Engineer: The target is cytochrome b562 from Pasteurellaceae: MTTLKSLFVASLLVASTSVLANPVSTAMKQMNSQLSTLTNAADSAAFEQSADAFLTASKSAQRNKPKDLNDAEYQDYQAGLQQVIDIVEQSKKLAAEGKLPEAKAALGQLDAIKKTYHKKYK

The starting binder is a nanobody: QVQLVESGGGSVQAGGSLRLSCAASGKTSLISVVGWFRQAPGKEREGVAALNTGDGSTYYADSVKGRFTVSLDNAKNTVYLQMNSLKPEDTALYYCAATFFKFPKPLREELYGYWGQGTQVTVSA

The predicted pose of the binder on its target:
């Protein structure tokens, strides 16, 4: 790629059409990565940084409809993500107050989502 | 961090069986759903089976129902895919994937955040 490819260098960070065309996949990978970092954070500042990255990704996932979901399924998906967002925002607030053990404990509420069964949609 | 390692792939004749393993390590308590996906040459990757690690619910693509079974060994942090009555059409690179997020269509790949490297399954006519 020439000087025109230099126009595409900024867009080559986006060269994979599958990655660009699937913002949900990108957001989910980021959310899962940051969740692992959150649970292992050594101090409140590290926790808050990871929480911000997680919230940015989860809100992006929320505003992008996964393939093959109908409107009702999309609303259920958005509601599930909102529960996750609310928990992480609560945890971030506690970390911002210097209460890292409490922030990690509040993050444990995500475990309840793990055990909940949603309707199977074919 | 969560790592997933697949094993158990190989070559088999049609009608045969294979069992794939997905060994999970790291912060595995964060995993809510494990899925098996496959990609055949020239095709898009597709969901095969999924398991909710909390309640044990399972999901299967229509093309594998009755032939494939997904199961969990909690003690080993390992999810298995038992593949029976294999057909040439089952030839693919098989991936295990996981996510903390529960969603309505557990066979949709875009909702999985952790991925293994894949294991090849080849079924000869």
């Amino acid at each position: 790629m020439t000087t025109l490819k230099s126009l595409f260098v900024a867009s080559l960070l986006v060269a994979s059409t599958s990655v660009l065309a699937n913002p949900v996949s990108t957001a989910m990978k980021q959310m899962n990565s940051q969740l692992s970092t959150l649970t292992n954070a050594a101090d409140s500042a590290a926790f808050e940084q990871s929480a911000d990255a997680f919230l940015t990704a989860s809100k992006s996932a929320q505003r992008n409809k996964p393939k093959d979901l109908n409107d009702a399924e999309y609303q259920d998906y958005q509601a599930g993500l909102q529960q996750v967002i609310d928990i992480v925002e609560q945890s971030k607030k506690l970390a911002a107050e210097g209460k890292l053990p409490e922030a990690k404990a509040a993050l444990g509420q995500l475990d309840a989502i793990k055990k909940t069964y949603h309707k199977k949609y074919k | 961090q969560v790592q997933l390692v697949e094993s158990g792939g190989g070559s088999v004749q049609a009608g045969g069986s294979l069992r794939l393993s997905c060994a999970a390590s790291g912060k595995t308590s964060l995993i809510s759903v494990v899925g098996w996906f496959r990609q055949a040459p020239g095709k898009e990757r597709e969901g095969v089976a999924a398991l909710n690690t909390g309640d044990g619910s399972t999901y299967y693509a229509d093309s594998v129902k009755g032939r494939f079974t997904v199961s969990l060994d909690n003690a080993k942090n390992t999810v298995y895919l038992q593949m029976n009555s294999l057909k040439p059409e089952d030839t693919a690179l098989y991936y295990c994937a996981a996510t903390f997020f529960k969603f309505p269509k557990p066979l949709r790949e875009e909702l999985y955040g952790y991925w293994g490297q894949g294991t090849q399954v080849t079924v000869s006519a």

How does it sit?

Analyst: Every structure and binding effect here is a model's prediction, with no assay behind it. Numbering is sequential along each chain. CDR3 dominates: its Phe100 and Phe101 cover a largely hydrophobic helical patch, Thr99 and Tyr114 hydrogen-bond to target Asn32, and residues 104 to 111 reach the target's 66–69 loop and nearby helices. Each trial is compared with the template, the best design so far.

Engineer: With Ser32 to Thr in CDR1, plus Arg108 to Leu and Tyr112 to Arg in CDR3, how would the binder fare?

Analyst: Likely far worse. Arg108 has a salt bridge to target Asp68, while the other two only graze target lysines. The variant has no reliable pose, so the cause is unclear.

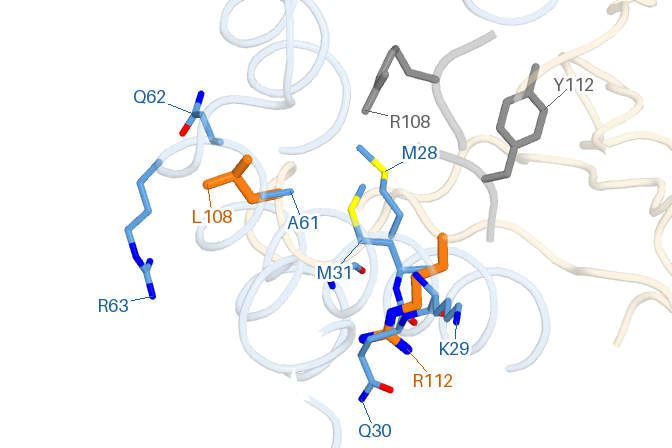
Arg108 to Leu and Tyr112 to Arg, overlaid on the earlier pose near target Lys29 and Arg63, with old side chains gray, new ones orange and target residues blue. These views use one predicted model apiece and draw its polar contacts as dashes; the description keeps to bonds found in a majority of the models.

Engineer: Does Phe100 to Asn, in CDR3, strengthen the hold?

Analyst: Yes, predicted binding improves, making this the template. Asn100 gives up target Met31, Phe54 and Val84, but keeps the backbone hydrogen bond to target Asn32 and adds one through its side chain. Binder Phe101 picks up target Met31, Asn32 and Leu35, which suggests one ring can serve this patch.

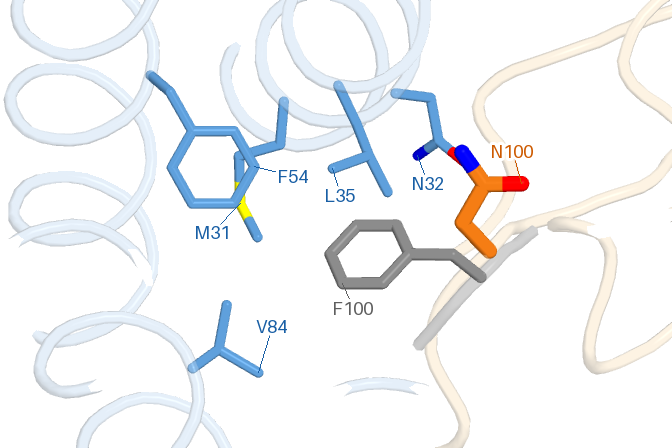
Phe100 to Asn, with target Met31, Asn32, Leu35, Phe54 and Val84.

Engineer: I'm tempted to drop Ser57 to Arg, in CDR2. Would I miss a better binder?

Analyst: No, predicted binding falls sharply. Ser57 has no steady contact, and arginine merely brushes target Tyr121. Binder Leu111 leaves target Pro66 and hydrogen bonds appear elsewhere, but none of this explains so large a decline.

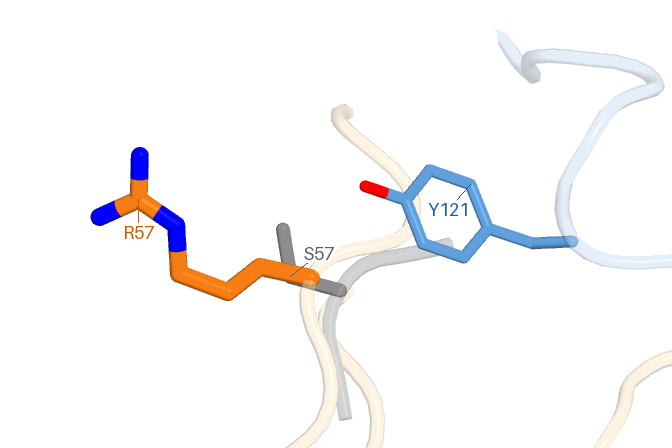
Ser57 to Arg, with target Tyr121.

Engineer: What does Lys102 to His, in CDR3, do to complex formation?

Analyst: It is predicted to be disfavoured. Histidine rests against target Tyr117 and His118, which lysine only skims, but binder Pro104 loses target Glu73 and Leu111 loses target Pro66. The local gain may unsettle the rest of the loop.

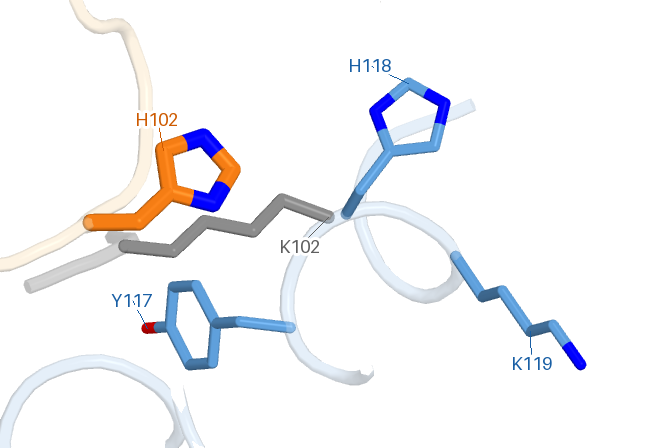
Lys102 to His, with target Tyr117 and His118.

Engineer: How would Tyr59 to Glu in CDR2, with Asn100 to Gln and Tyr112 to Gln, compare?

Analyst: Likely far worse, with no dependable pose. Both tyrosines are peripheral, whereas Asn100 bonds to target Asn32. A longer amide might spoil that geometry, though no replacement is isolated.

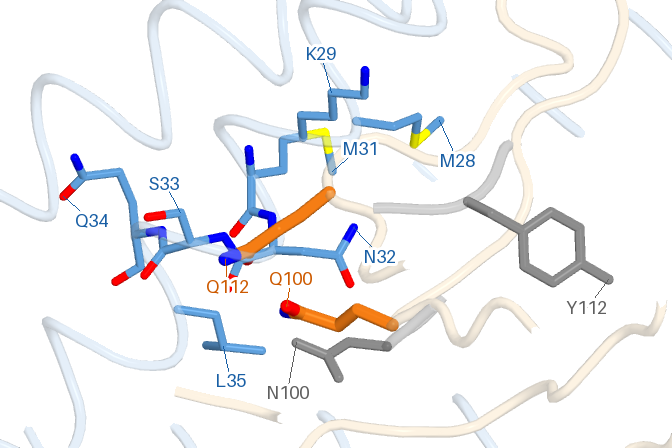
Asn100 to Gln and Tyr112 to Gln, overlaid on the earlier pose near target Lys29, Asn32 and Leu35.

Engineer: Does Arg108 to Ser tighten binding?

Analyst: Yes, in the prediction, and it becomes the template. Arginine pairs with target Asp68 but lies close to the positive Lys67 beside it. Serine hydrogen-bonds to Asp68, plausibly keeping a polar anchor without the repulsion.

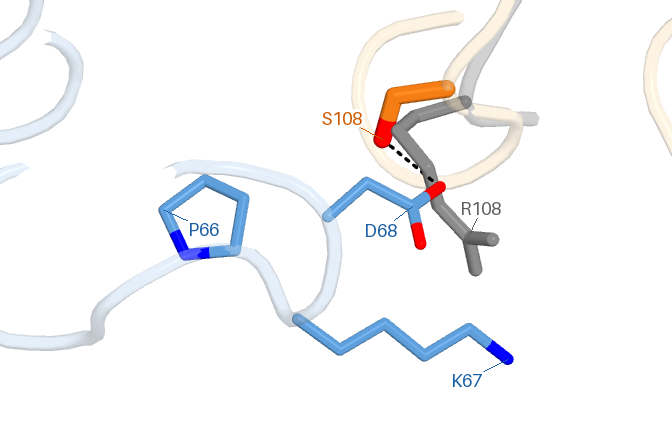
Arg108 to Ser, with target Pro66, Lys67 and Asp68.

Engineer: Would I lose anything by skipping Asn52 to Arg in CDR2, combined with Ser57 to Arg and Lys102 to Ala?

Analyst: Yes, it is expected to bind better, and all three carry forward. Where Asn52 only grazes target His118, Arg52 hydrogen-bonds to the backbone of His118 and Tyr121. Arg57 bonds to the backbone of target Lys122, while Ala102 gives up packing on target Lys114 and His118. Arginines suit exposed backbone oxygens at a chain's end, but Arg57 alone fares badly in its earlier trial, so the credit stays with the combination.

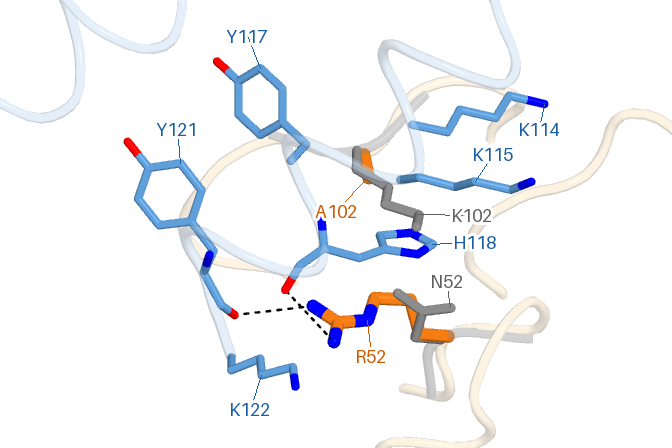
Lys102 to Ala and Asn52 to Arg, with target Lys114, His118, Tyr121 and Lys122.

Engineer: What is the outlook for the complex with Asn100 to Leu, Ala102 to Asp and Pro104 to Glu, all in CDR3?

Analyst: Formation is predicted to be strongly disfavoured. Leu100 loses the hydrogen bonds to target Asn32. Glu104 trades proline's packing on target Glu73, Tyr117 and Tyr121 for a like charge near target Asp76. Asp102 bonds to target His118, but both CDR2 arginines lose their backbone bonds. Any of these losses could contribute.

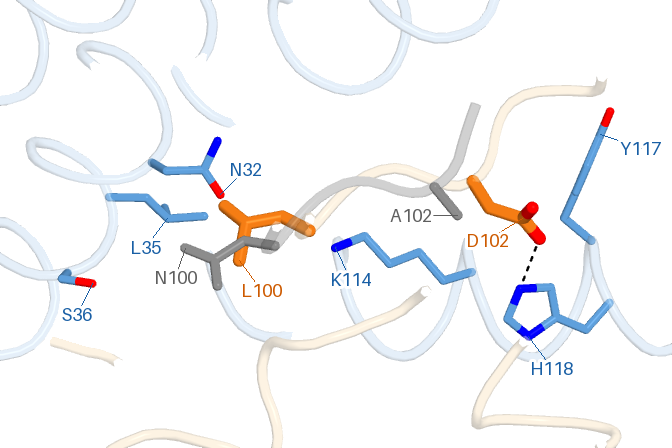
Asn100 to Leu and Ala102 to Asp, with target Asn32, Leu35 and His118.

Engineer: How would the binder do with Thr99 to Ser, in CDR3?

Analyst: Likely on par with the template, which stays. Either hydroxyl bonds to target Asn32, so threonine's methyl appears dispensable.

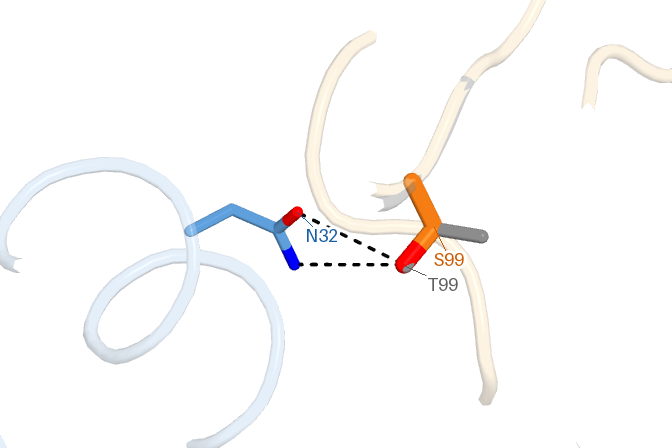
Thr99 to Ser, with target Asn32.

Engineer: Does Phe101 to Tyr, in CDR3, improve the grip?

Analyst: No, modelled binding is far weaker. Phenylalanine nestles against target Met31, Asn32, Leu35 and Phe54, while the tyrosine variant finds no convincing pose. This mostly nonpolar site probably lacks room or a partner for the hydroxyl.

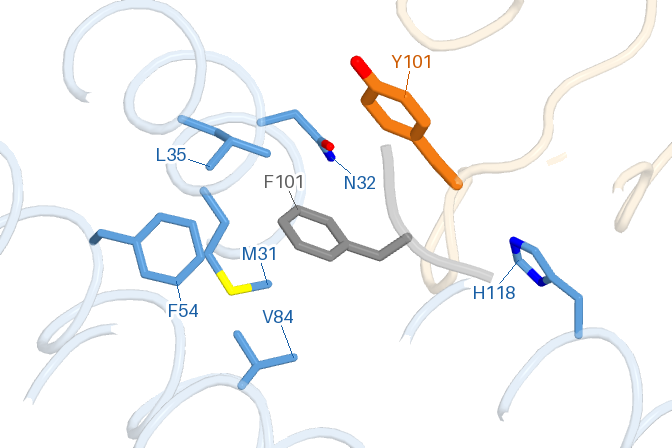
Phe101 to Tyr, with target Met31, Leu35, Phe54 and Val84.

Engineer: If I leave out Arg57 to Glu, am I passing up an improvement?

Analyst: No, it should bind about the same by prediction, and Arg57 stays. Glutamate loses the bond to target Lys122, and binder Arg52 loses its bond to target Tyr121. Tolerating a charge reversal suggests these contacts contribute little.

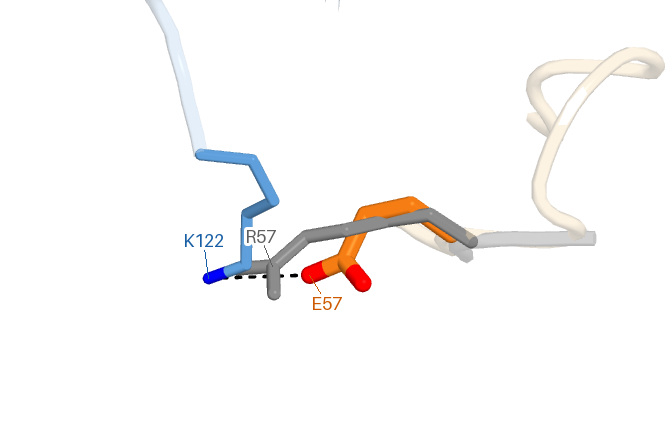
Arg57 to Glu, with target Lys122.

Engineer: How does Gly113 to Ala, in CDR3, affect complex formation?

Analyst: It is predicted to be essentially unaffected, so the template stands. Glycine hardly reaches target Met28, Lys29 and Asn32. Alanine's methyl settles against Asn32, while binder Arg52 loses its bond to target Tyr121.

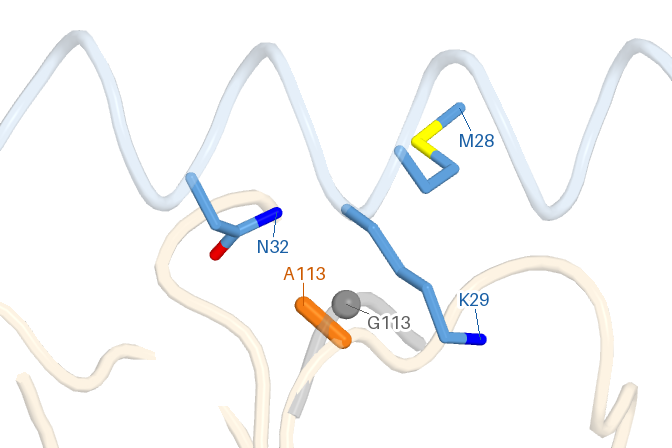
Gly113 to Ala, with target Met28, Lys29 and Asn32.

Engineer: Where would Arg52 to Tyr with Ala102 to Phe stand?

Analyst: Likely level with the template, which is retained. Tyr52 still touches target His118 but lacks arginine's backbone bonds. Phe102 lies against target Lys114 and Tyr117, making more contact than alanine. The effects may cancel, or both may be small.

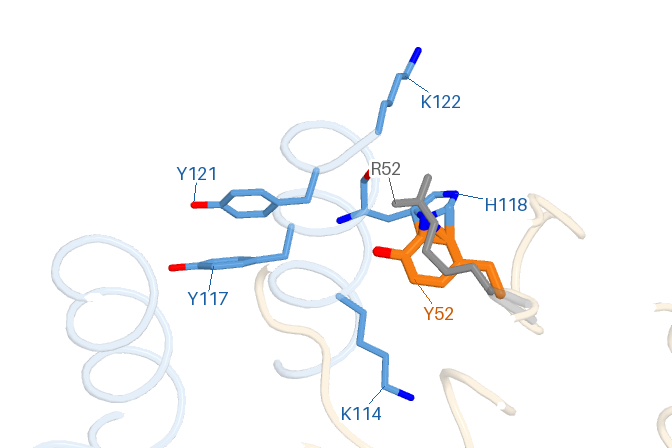
Arg52 to Tyr, with target His118, Tyr121 and Lys122.

Engineer: Do Phe103 to Tyr and Ser108 to Gly, both in CDR3, strengthen binding?

Analyst: No, predicted binding is much weaker, and no pose is trustworthy. Phe103 sits among target Met28, Tyr77 and Leu81, where a hydroxyl may be unwelcome, and glycine lacks serine's hydroxyl for target Asp68. This trial cannot separate the two.

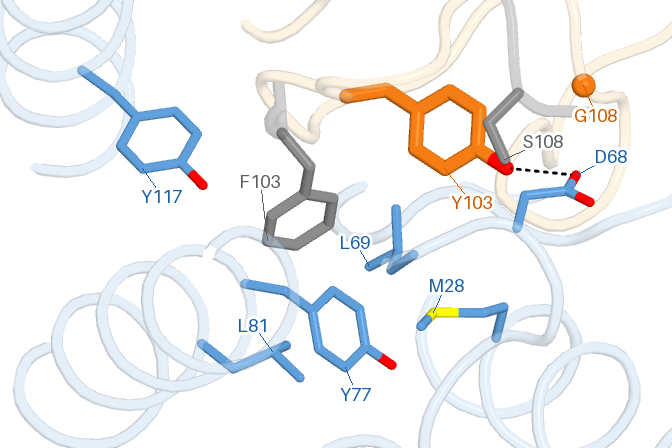
Phe103 to Tyr and Ser108 to Gly, with target Met28, Asp68, Tyr77 and Leu81.

Engineer: Would setting aside Tyr59 to Val with Ser108 to Gly cost me a better binder?

Analyst: No, binding is expected to decline. Tyr59 grazes target Tyr121, while valine contacts target Lys122. Gly108 loses the bond to target Asp68, and binder Arg52, Asn100 and Pro104 also shed contacts. A pose survives with Gly108 here, hinting that Tyr103 contributes to the previous, larger drop.

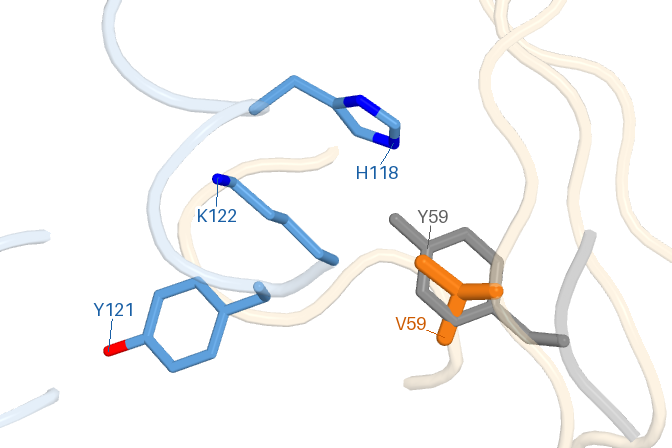
Tyr59 to Val, with target His118, Tyr121 and Lys122.

Engineer: What do you predict for the complex with Ser32 to Lys and Gly113 to Ala?

Analyst: Formation is predicted to be favoured, and both carry forward. Binder position 32 swaps a hydrogen bond to target Lys114 for a salt bridge to target Asp111. Ala113 packs against target Lys29 and Asn32 and bonds to Lys29 through its backbone, while binder Arg52 lets go of target His118 and Tyr121. Ala113 alone is neutral, so the lysine probably drives the gain, perhaps with alanine's help.

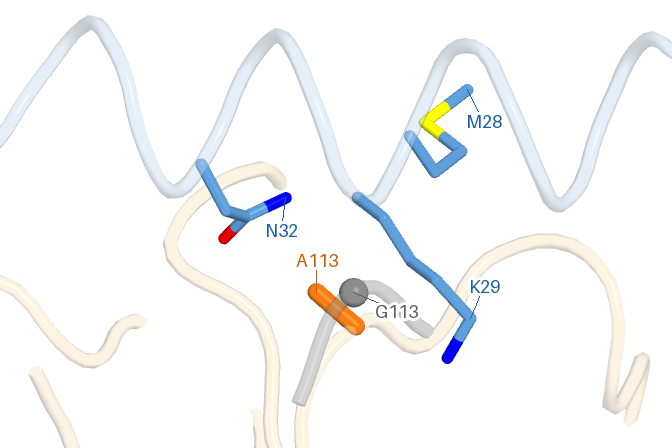
Gly113 to Ala, with target Met28, Lys29 and Asn32.

Engineer: Which design is best overall?

Analyst: That last one, predicted to bind far better than the start, with a confidently modelled interface. It carries Ser32 to Lys, Asn52 to Arg, Ser57 to Arg, Phe100 to Asn, Lys102 to Ala, Arg108 to Ser and Gly113 to Ala.

Its sequence is: QVQLVESGGGSVQAGGSLRLSCAASGKTSLIKVVGWFRQAPGKEREGVAALRTGDGRTYYADSVKGRFTVSLDNAKNTVYLQMNSLKPEDTALYYCAATNFAFPKPLSEELYAYWGQGTQVTVSA

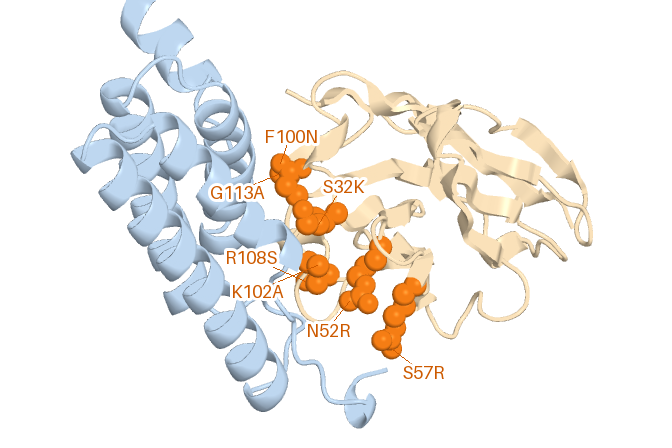
The whole final complex, with the target pale blue, the binder pale orange and side chains that differ from the start as orange spheres.

Engineer: What does this target want from a binder?

Analyst: The predictions favour a CDR3 with a hydrophobic centre and polar anchors. Binder Phe101 covers target Met31, Leu35, Phe54 and Val84, Phe103 covers target Met28, Tyr77 and Leu81, and Pro104 rests on target Tyr77 and Tyr117. Target Asn32 is best met by asparagine at binder position 100 and a small hydroxyl side chain at 99. Serine at binder position 108 suits the target's Lys67–Asp68 pair, and lysine at 32, alongside Ala113, complements target Asp111. The CDR2 arginines make no steady contact in the final design and look replaceable.

The predictions argue against tyrosine at binder position 101, histidine in place of Lys102, and positive charge beside target Lys67. Less certainly, since these appear only in combinations, they disfavour tyrosine at 103, glutamine or leucine at 100, glycine at 108, and an acidic side chain near target Asp76.